# Antibody variants against ribosomal protein bL21

The target is large ribosomal subunit protein bL21 from Ureaplasma parvum serovar 3.

Target sequence: MFAIFQTGGKQYKVQQGEKIYVEKLDLEVGSKISFDQVIMVEGSVGTPFVKNAVVNATVIKQGKQKKINIIKFKSKKHHLKRQGHRQPYTQLVIDSISVK

Starting antibody Fv, numbered sequentially along each chain: VH: QLQLQESGPGLVKPSETLTLTCTVSGGSISTRFLRWVWIRQPPGKGLEWIGHIGRYIEPSYNPSLKSRVTVSVDTSKNQFSLKLNSVAATDTALYYCARSGGKTTGRAFDIWGQGTLVTVSS VL: QSALTQPASVSGSPGQSITISCTGTSSDVEYSDYVSWYQQHPGKAPELMIYKVSKRPSGVSDRFSGSKSGNTASLTISGLQAEDEADYYCSSRADVNTRVFGGGTKLTVL

All structures and binding outcomes here are computed predictions, with none measured by experiment.

## The heavy-chain loops and their light-chain partners

Design 1 makes heavy F33H + K103Y in the starting template. Heavy Phe33 rests against target Leu25 and Leu27, while heavy Lys103 lies along target Asp26 to Glu28 and forms a salt bridge with Asp26. The pair is predicted to weaken binding. Both new residues contact target Asp26, but the pose shifts, separating heavy Arg35 from target Glu28 and breaking a backbone hydrogen bond to target Ser34. Histidine may suit the leucines poorly, although either change could be responsible.

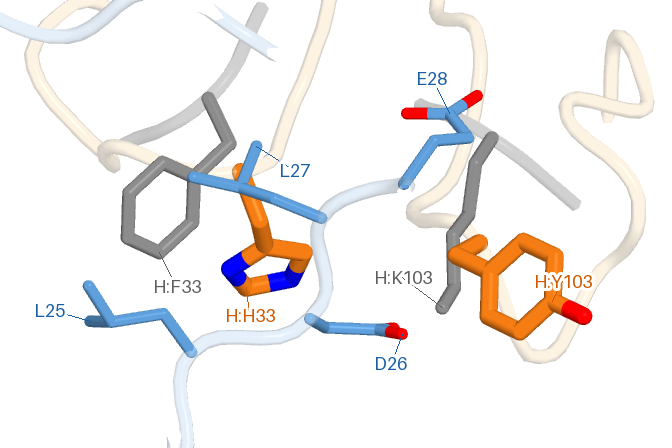
Heavy F33H + K103Y beside target Leu25 to Glu28, with old side chains in gray, new ones in orange and target residues in blue. Here and below, any dashes link polar atoms that lie close in one sampled model; only those that persist from model to model count as bonds in the text.

Design 2 combines heavy Y56Q + E58K in CDR-H2. Heavy Tyr56 pairs its backbone with target Ser34 and touches Phe35. Heavy Glu58 pairs likewise with target Lys32, touches target Asn56 and sits near the negative Asp95. Predicted binding is much weaker, and no reliable pose emerges. Reversing a seemingly unfavorable charge is therefore no guarantee of improvement.

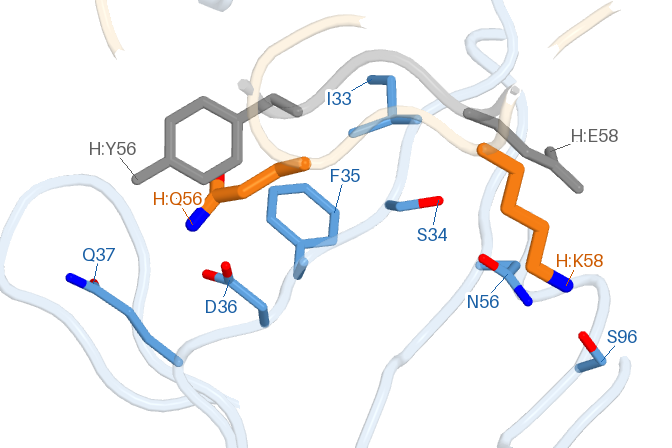
Heavy Y56Q + E58K laid onto the template's pose, near target Ile33 to Gln37 and Asn56.

Design 3 is heavy R55H + light N97I. Heavy Arg55 forms a salt bridge with target Asp36, and light Asn97 hydrogen-bonds to the backbone of target Gly30 and Lys32. These changes are predicted to weaken binding greatly, leaving the antibody's placement uncertain. Histidine is mostly uncharged and isoleucine has no polar side-chain group, so both interactions are probably lost.

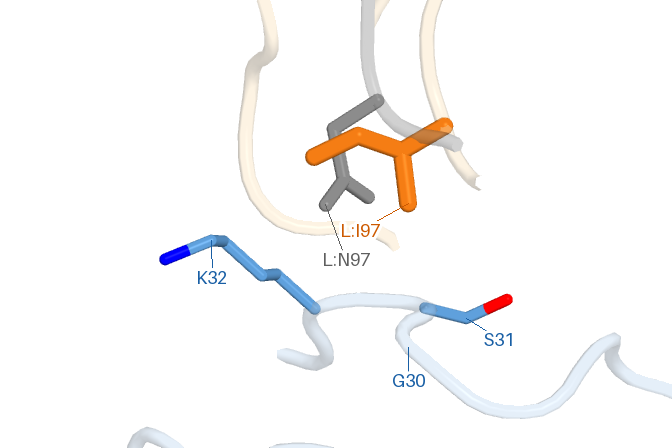
Light N97I beside target Gly30, Ser31 and Lys32.

Design 4 shortens two side chains with heavy I57V + light V53A. Heavy Ile57 only grazes target Leu27, Lys32 and Ser34, and light Val53 has no consistent target contact. Binding is predicted to weaken. The pose is uncertain, and the sparse original contacts do not explain the loss.

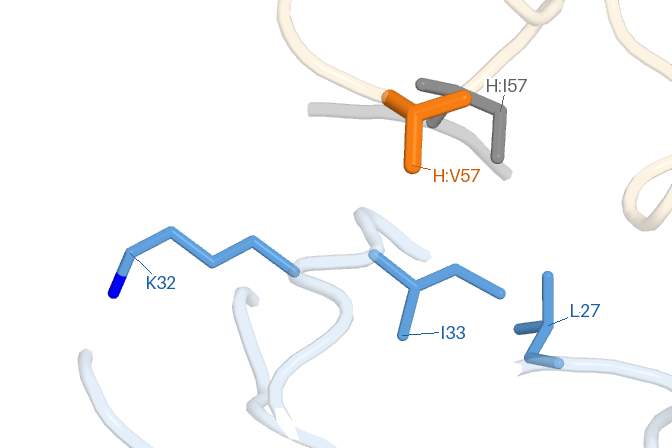
Heavy I57V near target Leu27, Lys32 and Ile33.

In design 5, heavy R107Y replaces a CDR-H3 arginine that forms a salt bridge with target Glu28. This single change is predicted to weaken binding. No dependable pose is available, but tyrosine cannot supply a positive charge, which this acidic target loop probably favors.

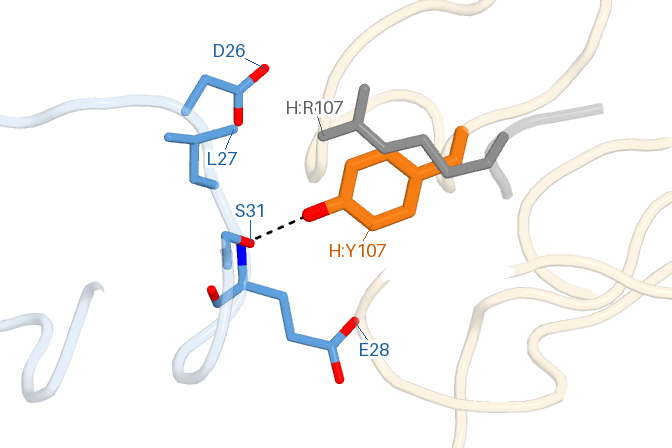
Heavy R107Y near target Asp26, Leu27, Glu28 and Ser31.

Design 6, heavy E58F + light N97L, puts hydrophobic side chains at two positions that contact target Lys32. Predicted binding falls sharply, with no settled pose. Leucine cannot reproduce the amide's hydrogen bonds, and phenylalanine may fit its partly polar surroundings poorly. The starting sequence remains the template.

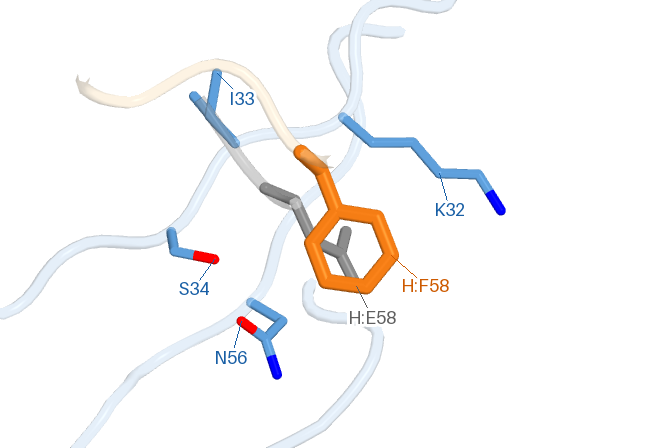
Heavy E58F beside target Lys32 to Ser34 and Asn56.

## CDR-L3 beside target Gly30

Design 7 makes light V96P, where the valine lies against target Gly30 and Ser31. The change is predicted to strengthen binding, and this design becomes the template. Proline retains only the Gly30 contact, so added packing is an unlikely cause. Its ring restricts the backbone and may hold neighboring light Asn97 in a useful position.

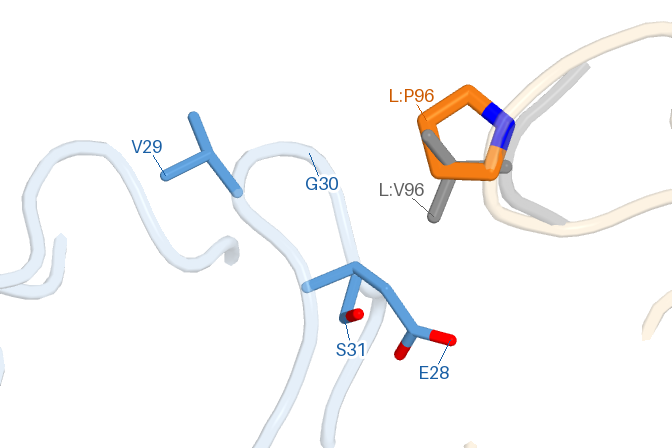
Light V96P beside target Glu28 to Ser31.

## CDR-H2 and nearby loops along the target strand

Design 8 introduces heavy R32W + Y56N. Heavy Arg32 brushes target Leu25, while heavy Tyr56 meets target Ser34 and Phe35. The combination is predicted to weaken binding substantially. Tryptophan settles against Leu25, and asparagine keeps the backbone pairing with Ser34 and adds a hydrogen bond there. Contacts with target Ser31, Ile33 and Phe35 disappear, however. The bulky tryptophan may disturb the fit, but its effect cannot be separated from the asparagine's.

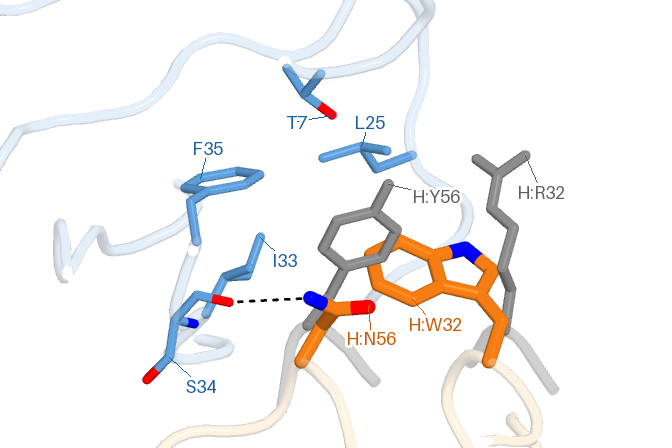
Heavy R32W + Y56N with target Thr7, Leu25 and Ile33 to Phe35.

Design 9 joins heavy Y56H + light N97G, replacing the same tyrosine and the amide that bonds to target Gly30 and Lys32. Much weaker binding is predicted, and the complex has no trustworthy pose. Glycine removes the amide and loosens the loop, a plausible cause that this pair alone cannot establish.

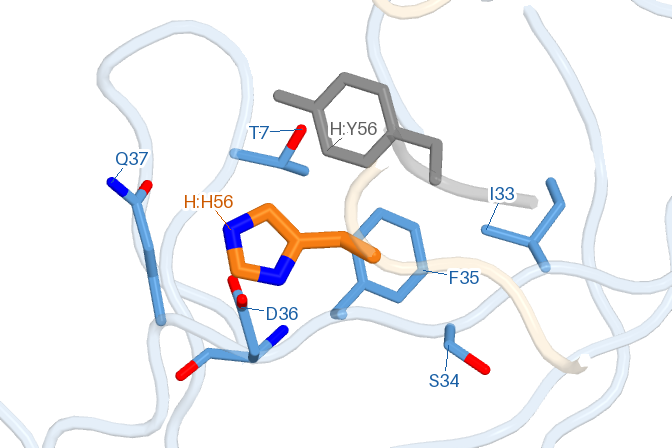
Heavy Y56H laid onto the template's pose, near target Thr7 and Ile33 to Gln37.

Design 10 carries heavy F33H + E58F. Heavy Phe33 covers target Leu25 and Leu27, and heavy Glu58 touches target Lys32, Ile33 and Asn56 in this template. The result is a large drop in predicted binding. Heavy Phe58 preserves the glutamate's contacts, but heavy His33 makes no lasting contact, and heavy Lys103 loses its salt bridge to target Asp26. As in design 1, uncovering the leucines may contribute.

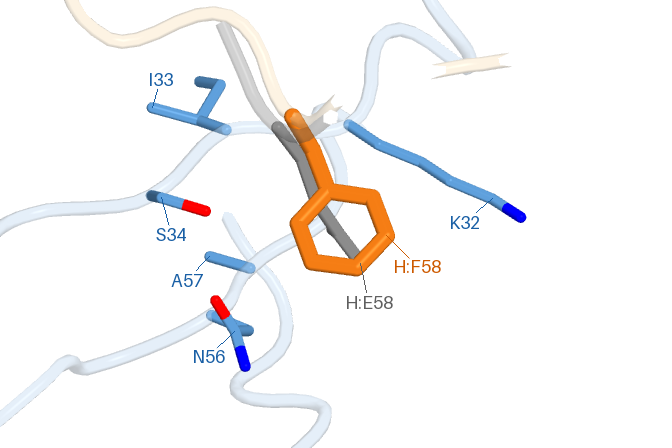
Heavy E58F with target Lys32 to Ser34, Asn56 and Ala57.

Design 11 makes heavy Y56H + E58Q, at the residues whose backbones pair with target Ser34 and Lys32. Together they are predicted to strengthen binding, and both enter the template. The pairings survive, histidine adds a hydrogen bond to the backbone of target Ser34, and glutamine adds one to that of target Ile33. Light Pro96 also reaches target Val29. Glutamine keeps glutamate's shape while gaining a hydrogen-bond donor, and it probably relieves repulsion from target Asp95.

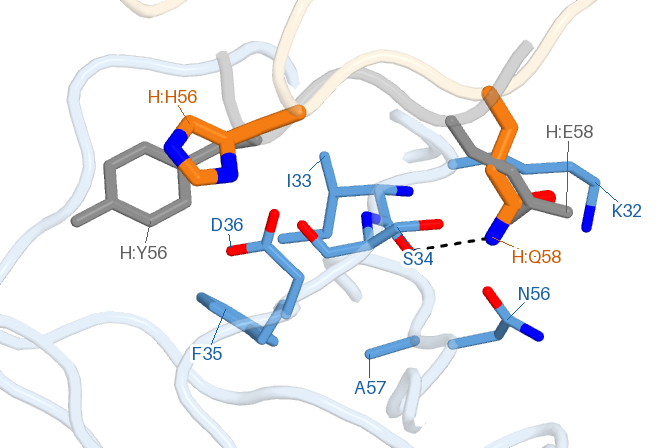
Heavy Y56H + E58Q along target Lys32 to Asp36, with target Asn56 and Ala57.

Design 12 makes light N97D alone, altering the side chain that bonds to the backbone of target Gly30 and Lys32. Predicted binding weakens. Aspartate loses both bonds and only skims Lys32. Light Pro96 also leaves target Val29, although heavy Arg35 gains a hydrogen bond to target Ser31. Because aspartate matches asparagine in size but cannot donate side-chain hydrogen bonds, a donor seems important here, consistent with the isoleucine, leucine and glycine variants.

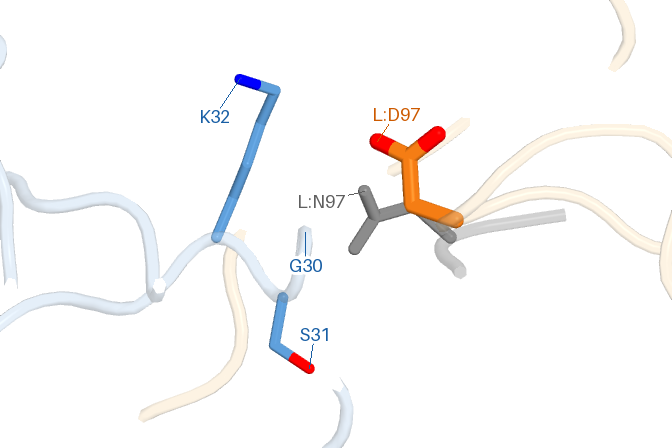
Light N97D beside target Gly30, Ser31 and Lys32.

Design 13 restores tyrosine with heavy H56Y, where histidine bonds to target Ser34 through both backbone and side chain. Predicted binding is essentially unchanged, so the template keeps histidine. Tyrosine makes only the backbone bond, suggesting that the extra bond matters little and that heavy Gln58 accounts for the gain in design 11.

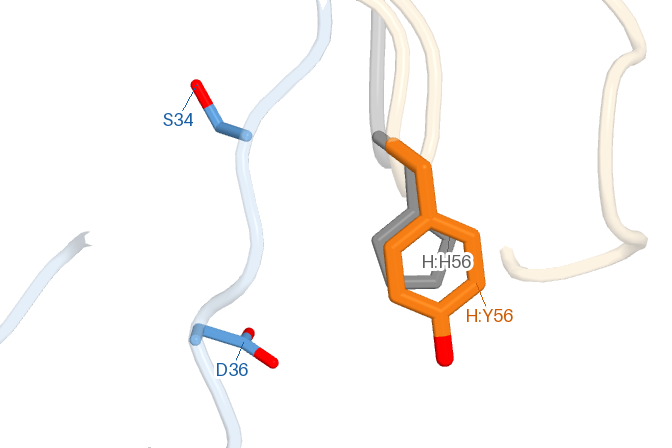
Heavy H56Y near target Ser34 and Asp36.

## The rim of the interface and CDR-H2

Design 14 combines heavy R32G + H56Y. Heavy Arg32 makes glancing contact with target Thr7 and Leu25, and heavy His56 bonds to target Ser34. Binding is predicted to strengthen, and both changes are carried forward. Glycine has no persistent target contact, while tyrosine keeps the backbone pairing. Since heavy H56Y alone is neutral, the gain probably comes from glycine. Its contacts offer no explanation, though it may relieve crowding or let CDR-H1 relax.

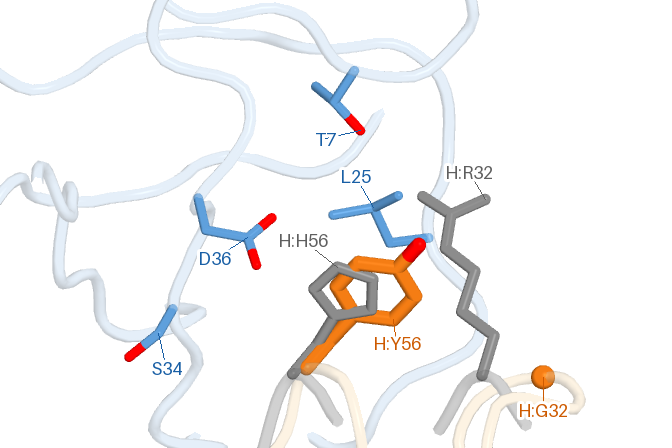
Heavy R32G + H56Y with target Thr7, Leu25, Ser34 and Asp36.

Design 15 is heavy Q58I + T105I. Heavy Gln58 pairs with target Lys32 and now hydrogen-bonds to both target Asn56 and the Ile33 backbone, whereas heavy Thr105 has no regular target partner. The changes are predicted to weaken binding, and the template stands. Heavy Ile58 keeps the backbone pairing and lies along the strand, but loses both side-chain hydrogen bonds. Heavy Ile105 stays clear of the target. The lost bonds may outweigh new polar contacts from heavy Lys103 and Arg107 to the target loop at Asp26 and Leu27, though neither change is tested alone.

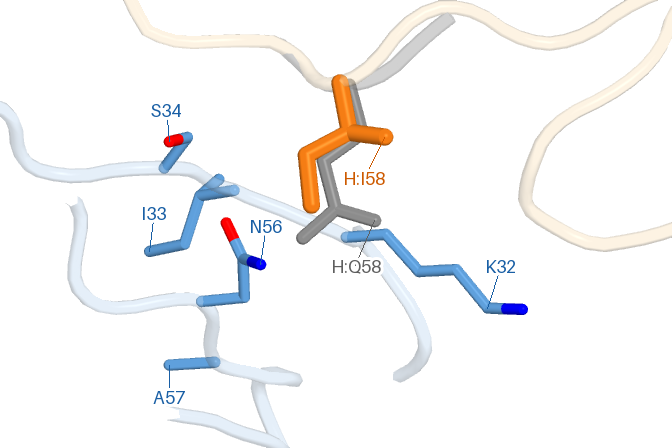
Heavy Q58I beside target Lys32 to Ser34, Asn56 and Ala57.

## The whole interface

Design 14 ranks highest. It differs from the start by heavy R32G + heavy E58Q + light V96P and is predicted to bind much more strongly, with a confidently modelled interface.

Final sequence: VH: QLQLQESGPGLVKPSETLTLTCTVSGGSISTGFLRWVWIRQPPGKGLEWIGHIGRYIQPSYNPSLKSRVTVSVDTSKNQFSLKLNSVAATDTALYYCARSGGKTTGRAFDIWGQGTLVTVSS VL: QSALTQPASVSGSPGQSITISCTGTSSDVEYSDYVSWYQQHPGKAPELMIYKVSKRPSGVSDRFSGSKSGNTASLTISGLQAEDEADYYCSSRADPNTRVFGGGTKLTVL

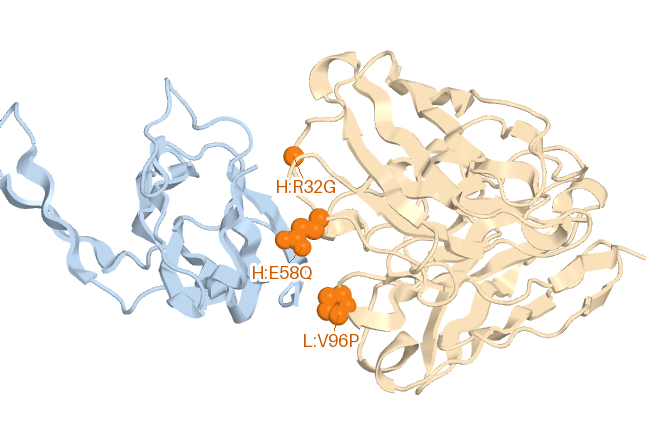
The final complex, with the target in pale blue, the antibody in pale orange and side chains that differ from the start as orange spheres.

The predictions favor a binder that engages both the target loop from Leu25 to Val29 and the strand that follows. At the loop, hydrophobic heavy Phe33 covers the leucines and heavy Lys103 lies alongside. Positive heavy Arg35 and Arg107 join light Tyr34 in holding target Glu28. Beyond the strand, heavy Arg55 supplies a positive partner for target Asp36.

Along the strand, the models favor backbone pairing through heavy positions 56 and 58, with either tyrosine or histidine at 56. Neutral amides that donate hydrogen bonds to the target backbone are preferred at heavy 58 and light 97. Proline at light 96 and glycine at heavy 32 appear to help, perhaps through loop shape.

The clearest changes to avoid are an acid at light 97 and an uncharged aromatic in place of heavy Arg107. Histidine at heavy 33 and hydrophobic replacements for either amide are also disfavored, although that evidence comes only from paired changes.